# Changing a minibinder against a four helix bundle protein

The surface our binder covers is made of helices and loops, with aromatic and aliphatic side chains lying among charged ones, many of them lysines. It belongs to a four helix bundle protein from the Parcubacteria group.

Here is the target: MATIQKFEDLICWRKAKELTKFIYDISKYRNFDIDYGLKDQIRRAAVSVMSNVAEGFDRWTKYELINYFYIAKGSAGEVKSQLYVAYDNGYIDISKFRYGLNLCDECSRLIQSFVFKLKSGGKQGIQFKRIPRKDAAAEWLEAEKKRSGVKFPWETPP

And here is our starting design, a 92-residue minibinder: GNETKRKVLAQLKKLIDAIDSDASAEEIEKEFKEAFRLMGELFKEGENEFAEKIVDKLEIYTVLLELSGKLDKEIAKRFLKTLQRFYALAQQ

Predicted starting complex, target first:
């Protein structure tokens, strides 16, 4: 996806990519690979960390970004829980298990650090701000982008 | 008005292009300051909802640049304080 290239400078996105690659690598192990349910769940959760960081950055408002980053943080927690299942069933050894847990924790901490910085600069109660269903400014932006051809690195290609 | 909004979008693109080309911290700071000037014009014209979206984006990029090491921590603090003043204007 074109917008992902602009997120490469995000340390939390880079860590989520490391986590995702690791999860795909270990879930190809013979005993893990045949557990289709766990394999599908853990891969989707890992990709969801990357996707929600990218999606949050693709938004215009800080409120939307923070919401997506919290979803990404939750997905890192899902991967962590699923690694326990993989370890308890003998799909991965202690070394892979500890490494995976560390990647999940690093993702969570890096996402939280970004969110904390944004909240420190913002208004009280920002996470309670309601996102309008109709947004005249967003509509103007979409029309202007079509009229002028201007594109920003966080936006999905047409 | 629409003309000022277009100038703001052009300036935001200019800032983003400078970041993408690994421009100096001084050049990036210059482009932020011009964006701040244009933000003042937006608020004078009553374009508060549009201006708030731009303030949000400028804050996101300030934090991104600080955490990636491309913007000095003290400069980032000054930018965040400036953006907080714009948030206060948006609530009037």
């Amino acid at each position: 996806m074109a917008t992902i290239q602009k997120f490469e400078d995000l340390i939390c996105w880079r860590k989520a990519k490391e986590l995702t690659k690791f999860i795909y690598d270990i879930s190809k192990y013979r005993n893990f690979d045949i557990d289709y349910g766990l394999k599908d769940q853990i891969r989707r959760a890992a990709v969801s960390v990357m996707s929600n960081v990218a999606e949050g950055f693709d938004r215009w408002t800080k409120y939307e970004l923070i919401n997506y980053f919290y979803i990404a943080k939750g997905s890192a927690g899902e991967v962590k829980s699923q690694l326990y299942v993989a370890y308890d069933n003998g799909y991965i050894d202690i070394s892979k298990f500890r490494y995976g847990l560390n990647l999940c924790d690093e993702c969570s901490r890096l996402i939280q650090s970004f969110v904390f910085k944004l909240k420190s600069g913002g208004k009280q109660g920002i996470q309670f701000k309601r996102i309008p269903r109709k947004d005249a400014a967003a509509e103007w932006l979409e029309a202007e982008k079509k009229r002028s051809g201007v594109k920003f690195p966080w936006e999905t290609p047409p | 008005g629409n003309e000022t909004k277009r100038k703001v979008l052009a300036q935001l693109k200019k800032l983003i292009d400078a970041i993408d080309s690994d421009a100096s911290a001084e050049e990036i700071e210059k482009e932020f300051k011009e964006a701040f000037r244009l933000m003042g014009e937006l608020f004078k014209e009553g374009e508060n909802e549009f201006a708030e979206k731009i303030v949000d984006k400028l804050e996101i990029y300030t934090v991104l640049l600080e955490l990636s090491g491309k913007l000095d921590k003290e400069i980032a603090k000054r930018f965040l304080k400036t953006l907080q003043r714009f948030y206060a204007l948006a609530q009037q």

Every structure and binding outcome here is a computer's prediction, with no assay behind it. Each trial changes binder residues in the best design so far, which we'll call the template.

1. After K5W, E59S and V63I, the binder is predicted to hold the target more loosely than the template does. In the template, binder K5 rests on target W140, binder E59 forms a salt bridge with target K62, and binder V63 meets target F114, K117 and L118. The variant cannot be placed reliably, so losing that bridge is only a possible cause. We keep the starting design.

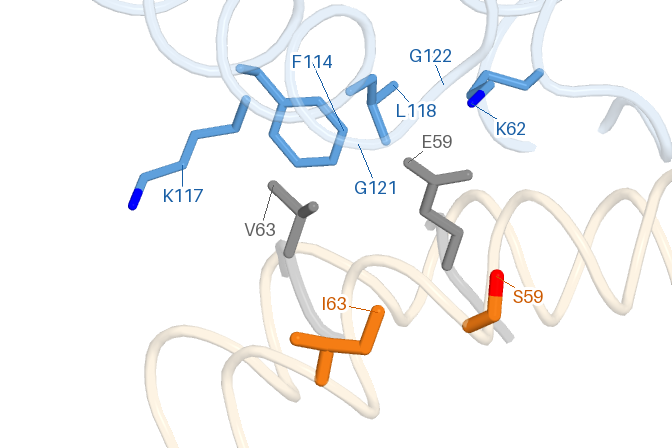
E59S and V63I, laid onto the template's pose near target K62, F114, K117 and L118, with old side chains gray, new ones orange and target residues blue. Each close-up shows one of several predicted models, with close polar atoms joined by dashes; a bond that most other predictions lack is treated as absent in the text.

2. So here's the deal with K53V and L67E, both in helix 3: the variant is predicted to bind better. Binder position 53 gives up a salt bridge to target D135 and now just grazes target W60, R133, A137 and L141. Binder E67 gains a salt bridge to target K117, where leucine could only lean on it. That charge pairing may help, though neither change is tested alone. Both go forward.

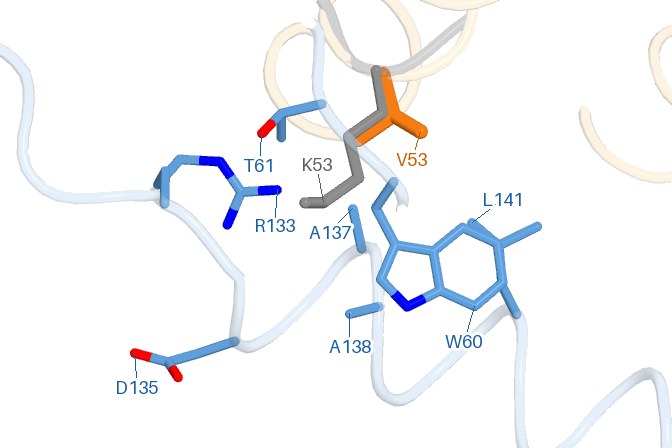
K53V among target W60, R133, D135, A137 and L141.

3. The E59V and I60Y variant is set against the template, and its computed binding is far inferior. Valine cannot keep binder E59's bridge to target K62, and tyrosine may be too bulky for the spot binder I60 fills among target F57, L65, F114 and L118. With no trustworthy pose, both explanations are inferences. The template stays.

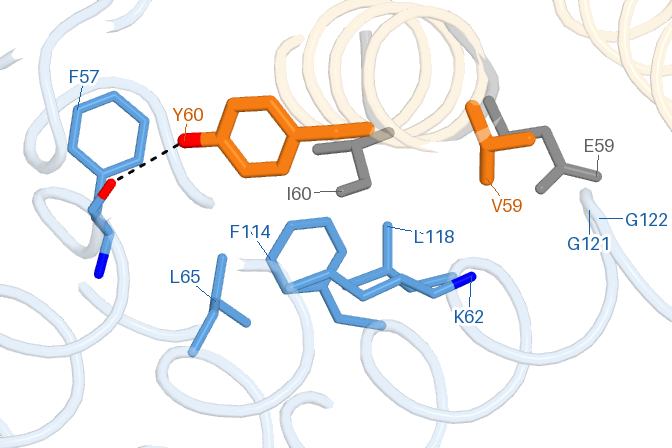
I60Y and E59V beside target F57, K62, L65, F114 and L118.

4. With K5E and E49S in place, predicted binding falls. Binder position 5 still touches target W140, but its helix 1 neighbors N2 and R6 lose that ring. The short serine at binder position 49 hardly reaches target R133, which the glutamate lies against. Either loss could matter, and we discard the pair.

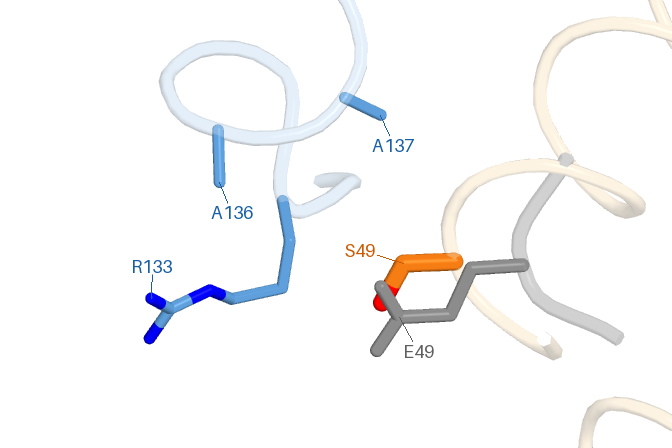
E49S near target R133, A136 and A137.

5. Here's the takeaway for K57Y and Q91Y: modelled binding deteriorates. Binder K57 donates hydrogen bonds to the backbone of target F57 and R59. Tyrosine keeps contact with target W60 and W154 but loses those bonds, a plausible cost. Binder position 91 loses only a glancing contact. Neither change is kept.

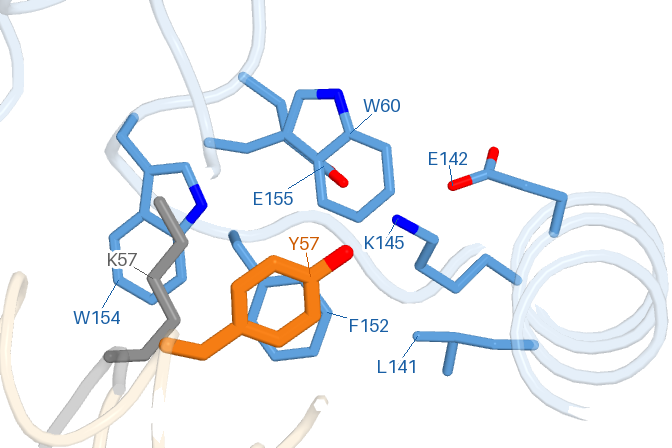
K57Y with target W60, L141, F152 and W154.

6. After K13M and Y61F, the binder is expected to hold on about as tightly as the template does. Binder M13 settles against target P153. Binder F61 still meets target F57 and W154 but, lacking a hydroxyl, drops the hydrogen bond to the latter's backbone. Perhaps gain and loss cancel. The template is unchanged.

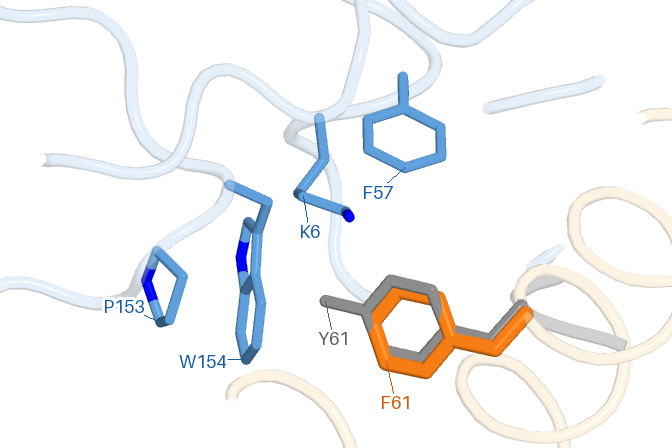
Y61F beside target K6, F57, P153 and W154.

7. So here's the deal with L64A and L80K: this variant is predicted to bind better. Shrinking binder position 64 trades target D9 and L10 for F114 while keeping F57, so a small side chain may sit more comfortably against those rings. Binder K80 makes no lasting contact, and over in helix 1, binder K13 gains a hydrogen bond to target K151's backbone. We can't divide the credit, and both changes join the template.

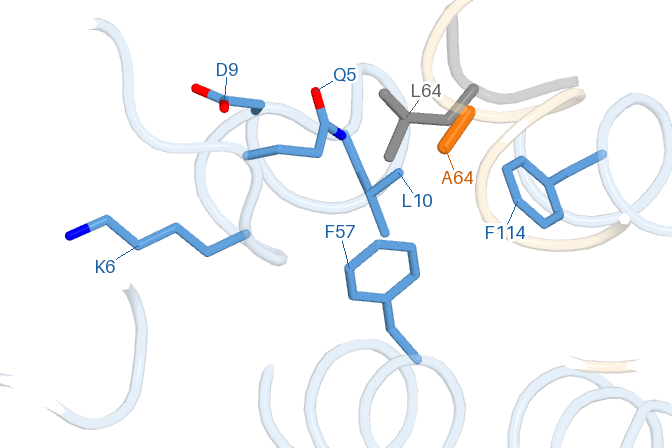
L64A among target D9, L10, F57 and F114.

8. Set against the template, the L9I and D56E variant has inferior predicted binding. Binder I9 picks up target W140, L141 and V150 while leaving K145, so extra contacts are no guarantee. Binder E56 preserves aspartate's polar links to target K62 and K134 but loses T61, suggesting that the longer acid fits less snugly. We keep neither.

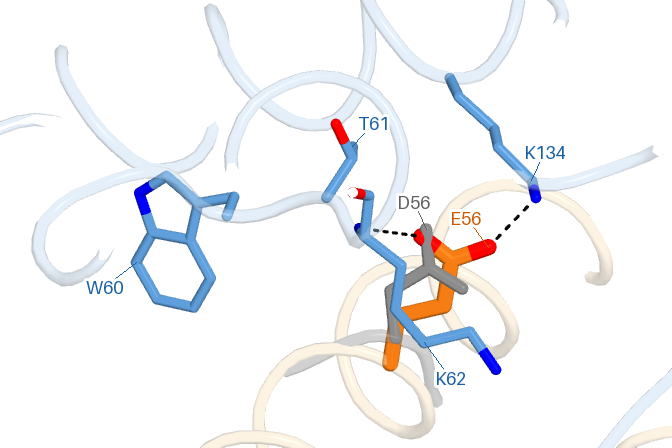
D56E with target W60, T61, K62 and K134.

9. With D17F and K57F in place, computed binding falls sharply. Binder D17 only brushes target P153, whereas binder K57 makes those backbone hydrogen bonds, which a phenylalanine side chain cannot supply. That points toward position 57, though there is no dependable pose to check. The template stands.

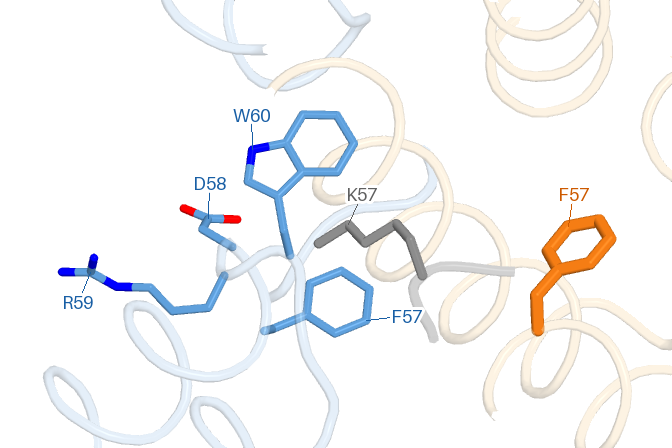
K57F, laid onto the template's pose by target F57, D58, R59 and W60.

10. Here's the takeaway for K5L and L65F: predicted binding improves. Binder position 5 stays on target W140, now offering a wholly nonpolar side chain to the indole ring. Binder position 65 switches from target Q5 to F7, putting two aromatic rings together. Either hydrophobic match could contribute, and we carry both forward.

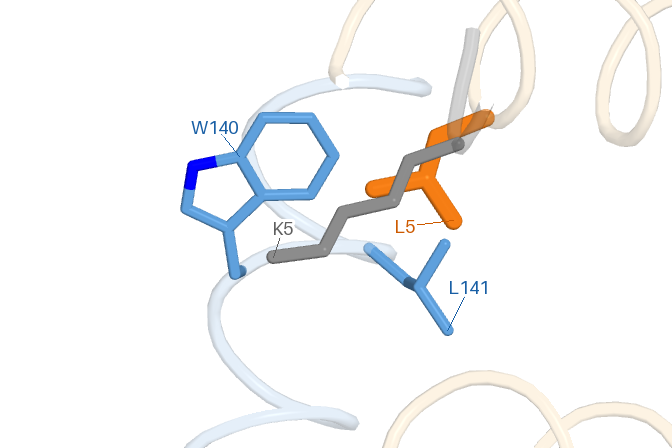
K5L next to target W140 and L141.

11. After M39L and Y87N, the binder is modelled as holding on more tightly than the template does. Binder position 39, in helix 2, has no stable target contact either way, and position 87, in helix 4, loses its contact with target Q127. The contacts don't explain this gain. Both changes enter the template.

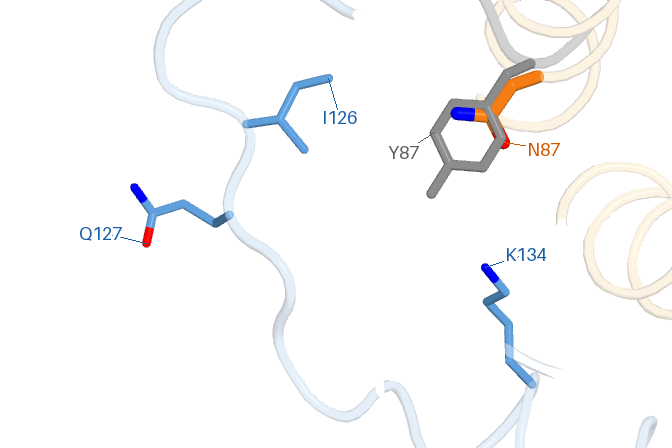
Y87N near target I126, Q127 and K134.

12. So here's the deal with N2S and A25K: the variant is predicted to bind worse. Binder N2 lies against target W140, and serine lets go of it, while binder R6 and L9 lose packing against target E144. Binder position 25 stays off the interface, so a loosened helix 1 is the likelier explanation. We drop both.

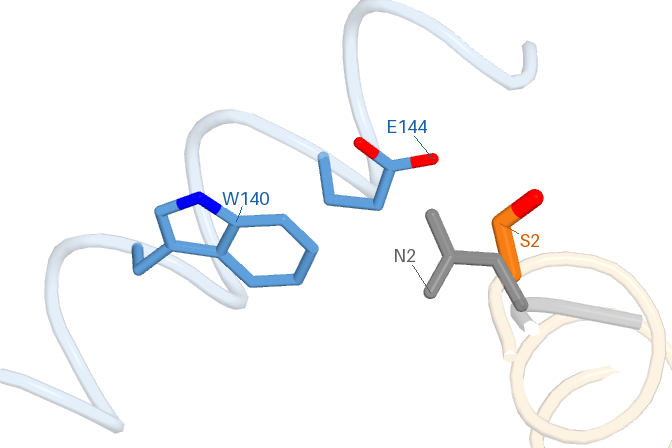
N2S by target W140 and E144.

13. The L5K and D56E variant is set against the template, and its computed binding is far inferior. Lysine returns to binder position 5, still touching target W140, and this time binder E56 lacks the salt bridge to target K134. Together with trials 8 and 10, this suggests a preference for leucine and aspartate at these positions, without isolating either. The template keeps L5 and D56.

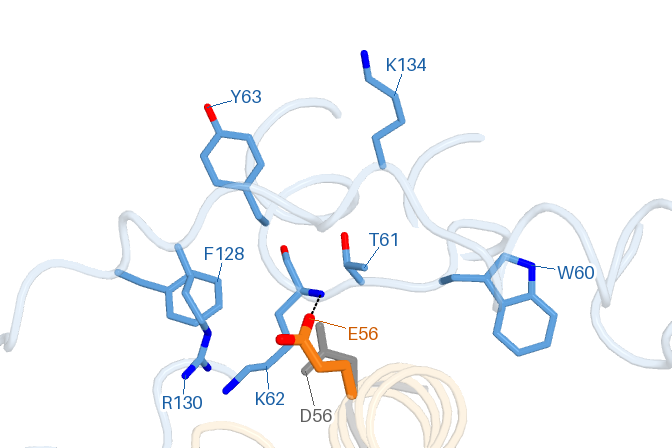
D56E among target T61, K62, R130 and K134.

14. With R6Q, K57R and E67L in place, predicted binding falls. Binder position 6 loses its salt bridge to target E144, and binder position 67 loses its bridge to target K117. Binder R57 still bonds to the backbone of target F57 and R59, though no longer D58. The lost charge pairs may be the cost, so we can't judge arginine itself. None is kept.

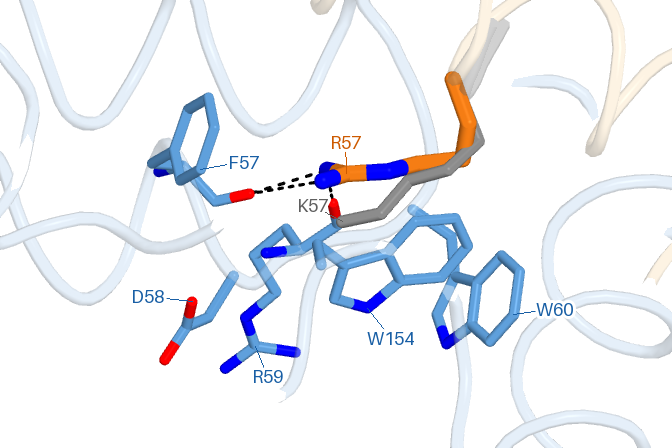
K57R beside target F57, D58, R59, W60 and W154.

15. Here's the takeaway for L12D, I54F and V63D: modelled binding deteriorates greatly. In the template, binder L12 rests on target W60, binder I54 skims W60 and L141, and binder V63 sits against target F114, K117 and L118. Burying acids on such nonpolar surfaces is usually costly, and phenylalanine may crowd its neighbors, but the variant has no reliable pose to confirm this. We stay with the template.

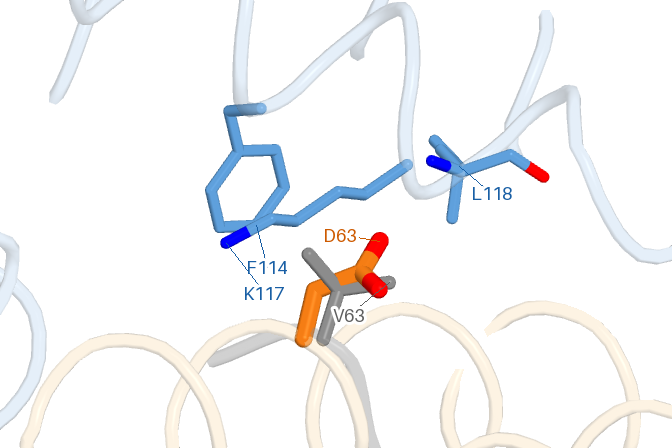
V63D, laid onto the template's pose against target F114, K117 and L118.

16. After K33E, G40E and T62V, the binder is predicted to hold on more tightly than the template does. None of these binder positions consistently touches the target, before or after. Elsewhere, binder Q84 gains a hydrogen bond to target G121's backbone. Added negative charge might suit this lysine-rich surface, but the contacts offer no direct explanation. All three are kept.

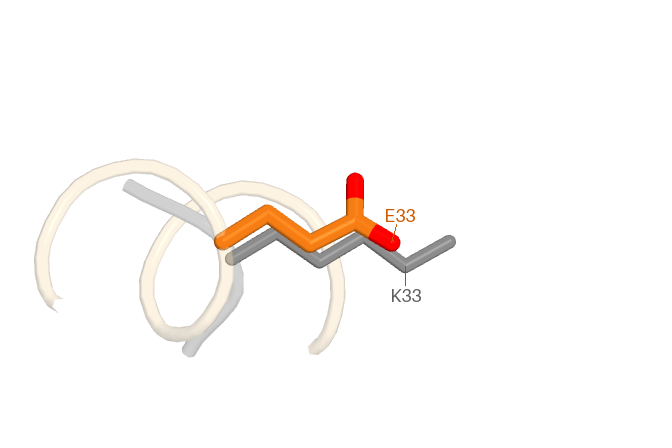
K33E on the binder, with no target residue near enough to draw.

That makes trial 16's design the overall best, predicted to bind far better than the start. It carries K5L, K33E, M39L, G40E, K53V, T62V, L64A, L65F, L67E, L80K and Y87N.

Here is its sequence: GNETLRKVLAQLKKLIDAIDSDASAEEIEKEFEEAFRLLEELFKEGENEFAEVIVDKLEIYVVAFEESGKLDKEIAKRFKKTLQRFNALAQQ

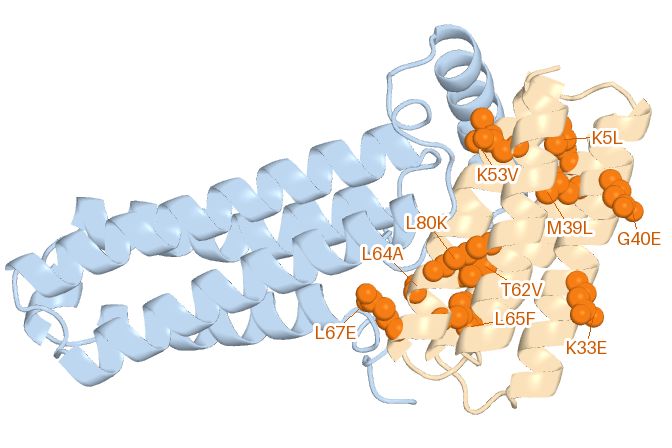
The whole final complex, with the target pale blue, the binder pale orange and side chains that differ from the start as orange spheres.

So what does this target want? Our changes come in groups, so each preference is an inference. Binder helices 1 and 3 carry the interface. On helix 1, the predictions favor asparagine at 2 and leucine at 5 against target W140, arginine at 6 opposite target E144, and a nonpolar residue at 12 on target W60.

Along helix 3, they favor compact hydrophobic side chains: binder V53 near target W60 and L141, and binder I60, V63 and A64 on the patch around target F57, F114 and L118. They also favor well-placed polar partners: binder K57 bonding to the target's backbone, and binder D56, E59 and E67 pairing with target K134, K62 and K117, respectively. What they steer us away from is an aromatic ring at binder position 57 or 60, an acid at 12 or 63, a charge at 5, a longer acid at 56, and giving up those salt bridges.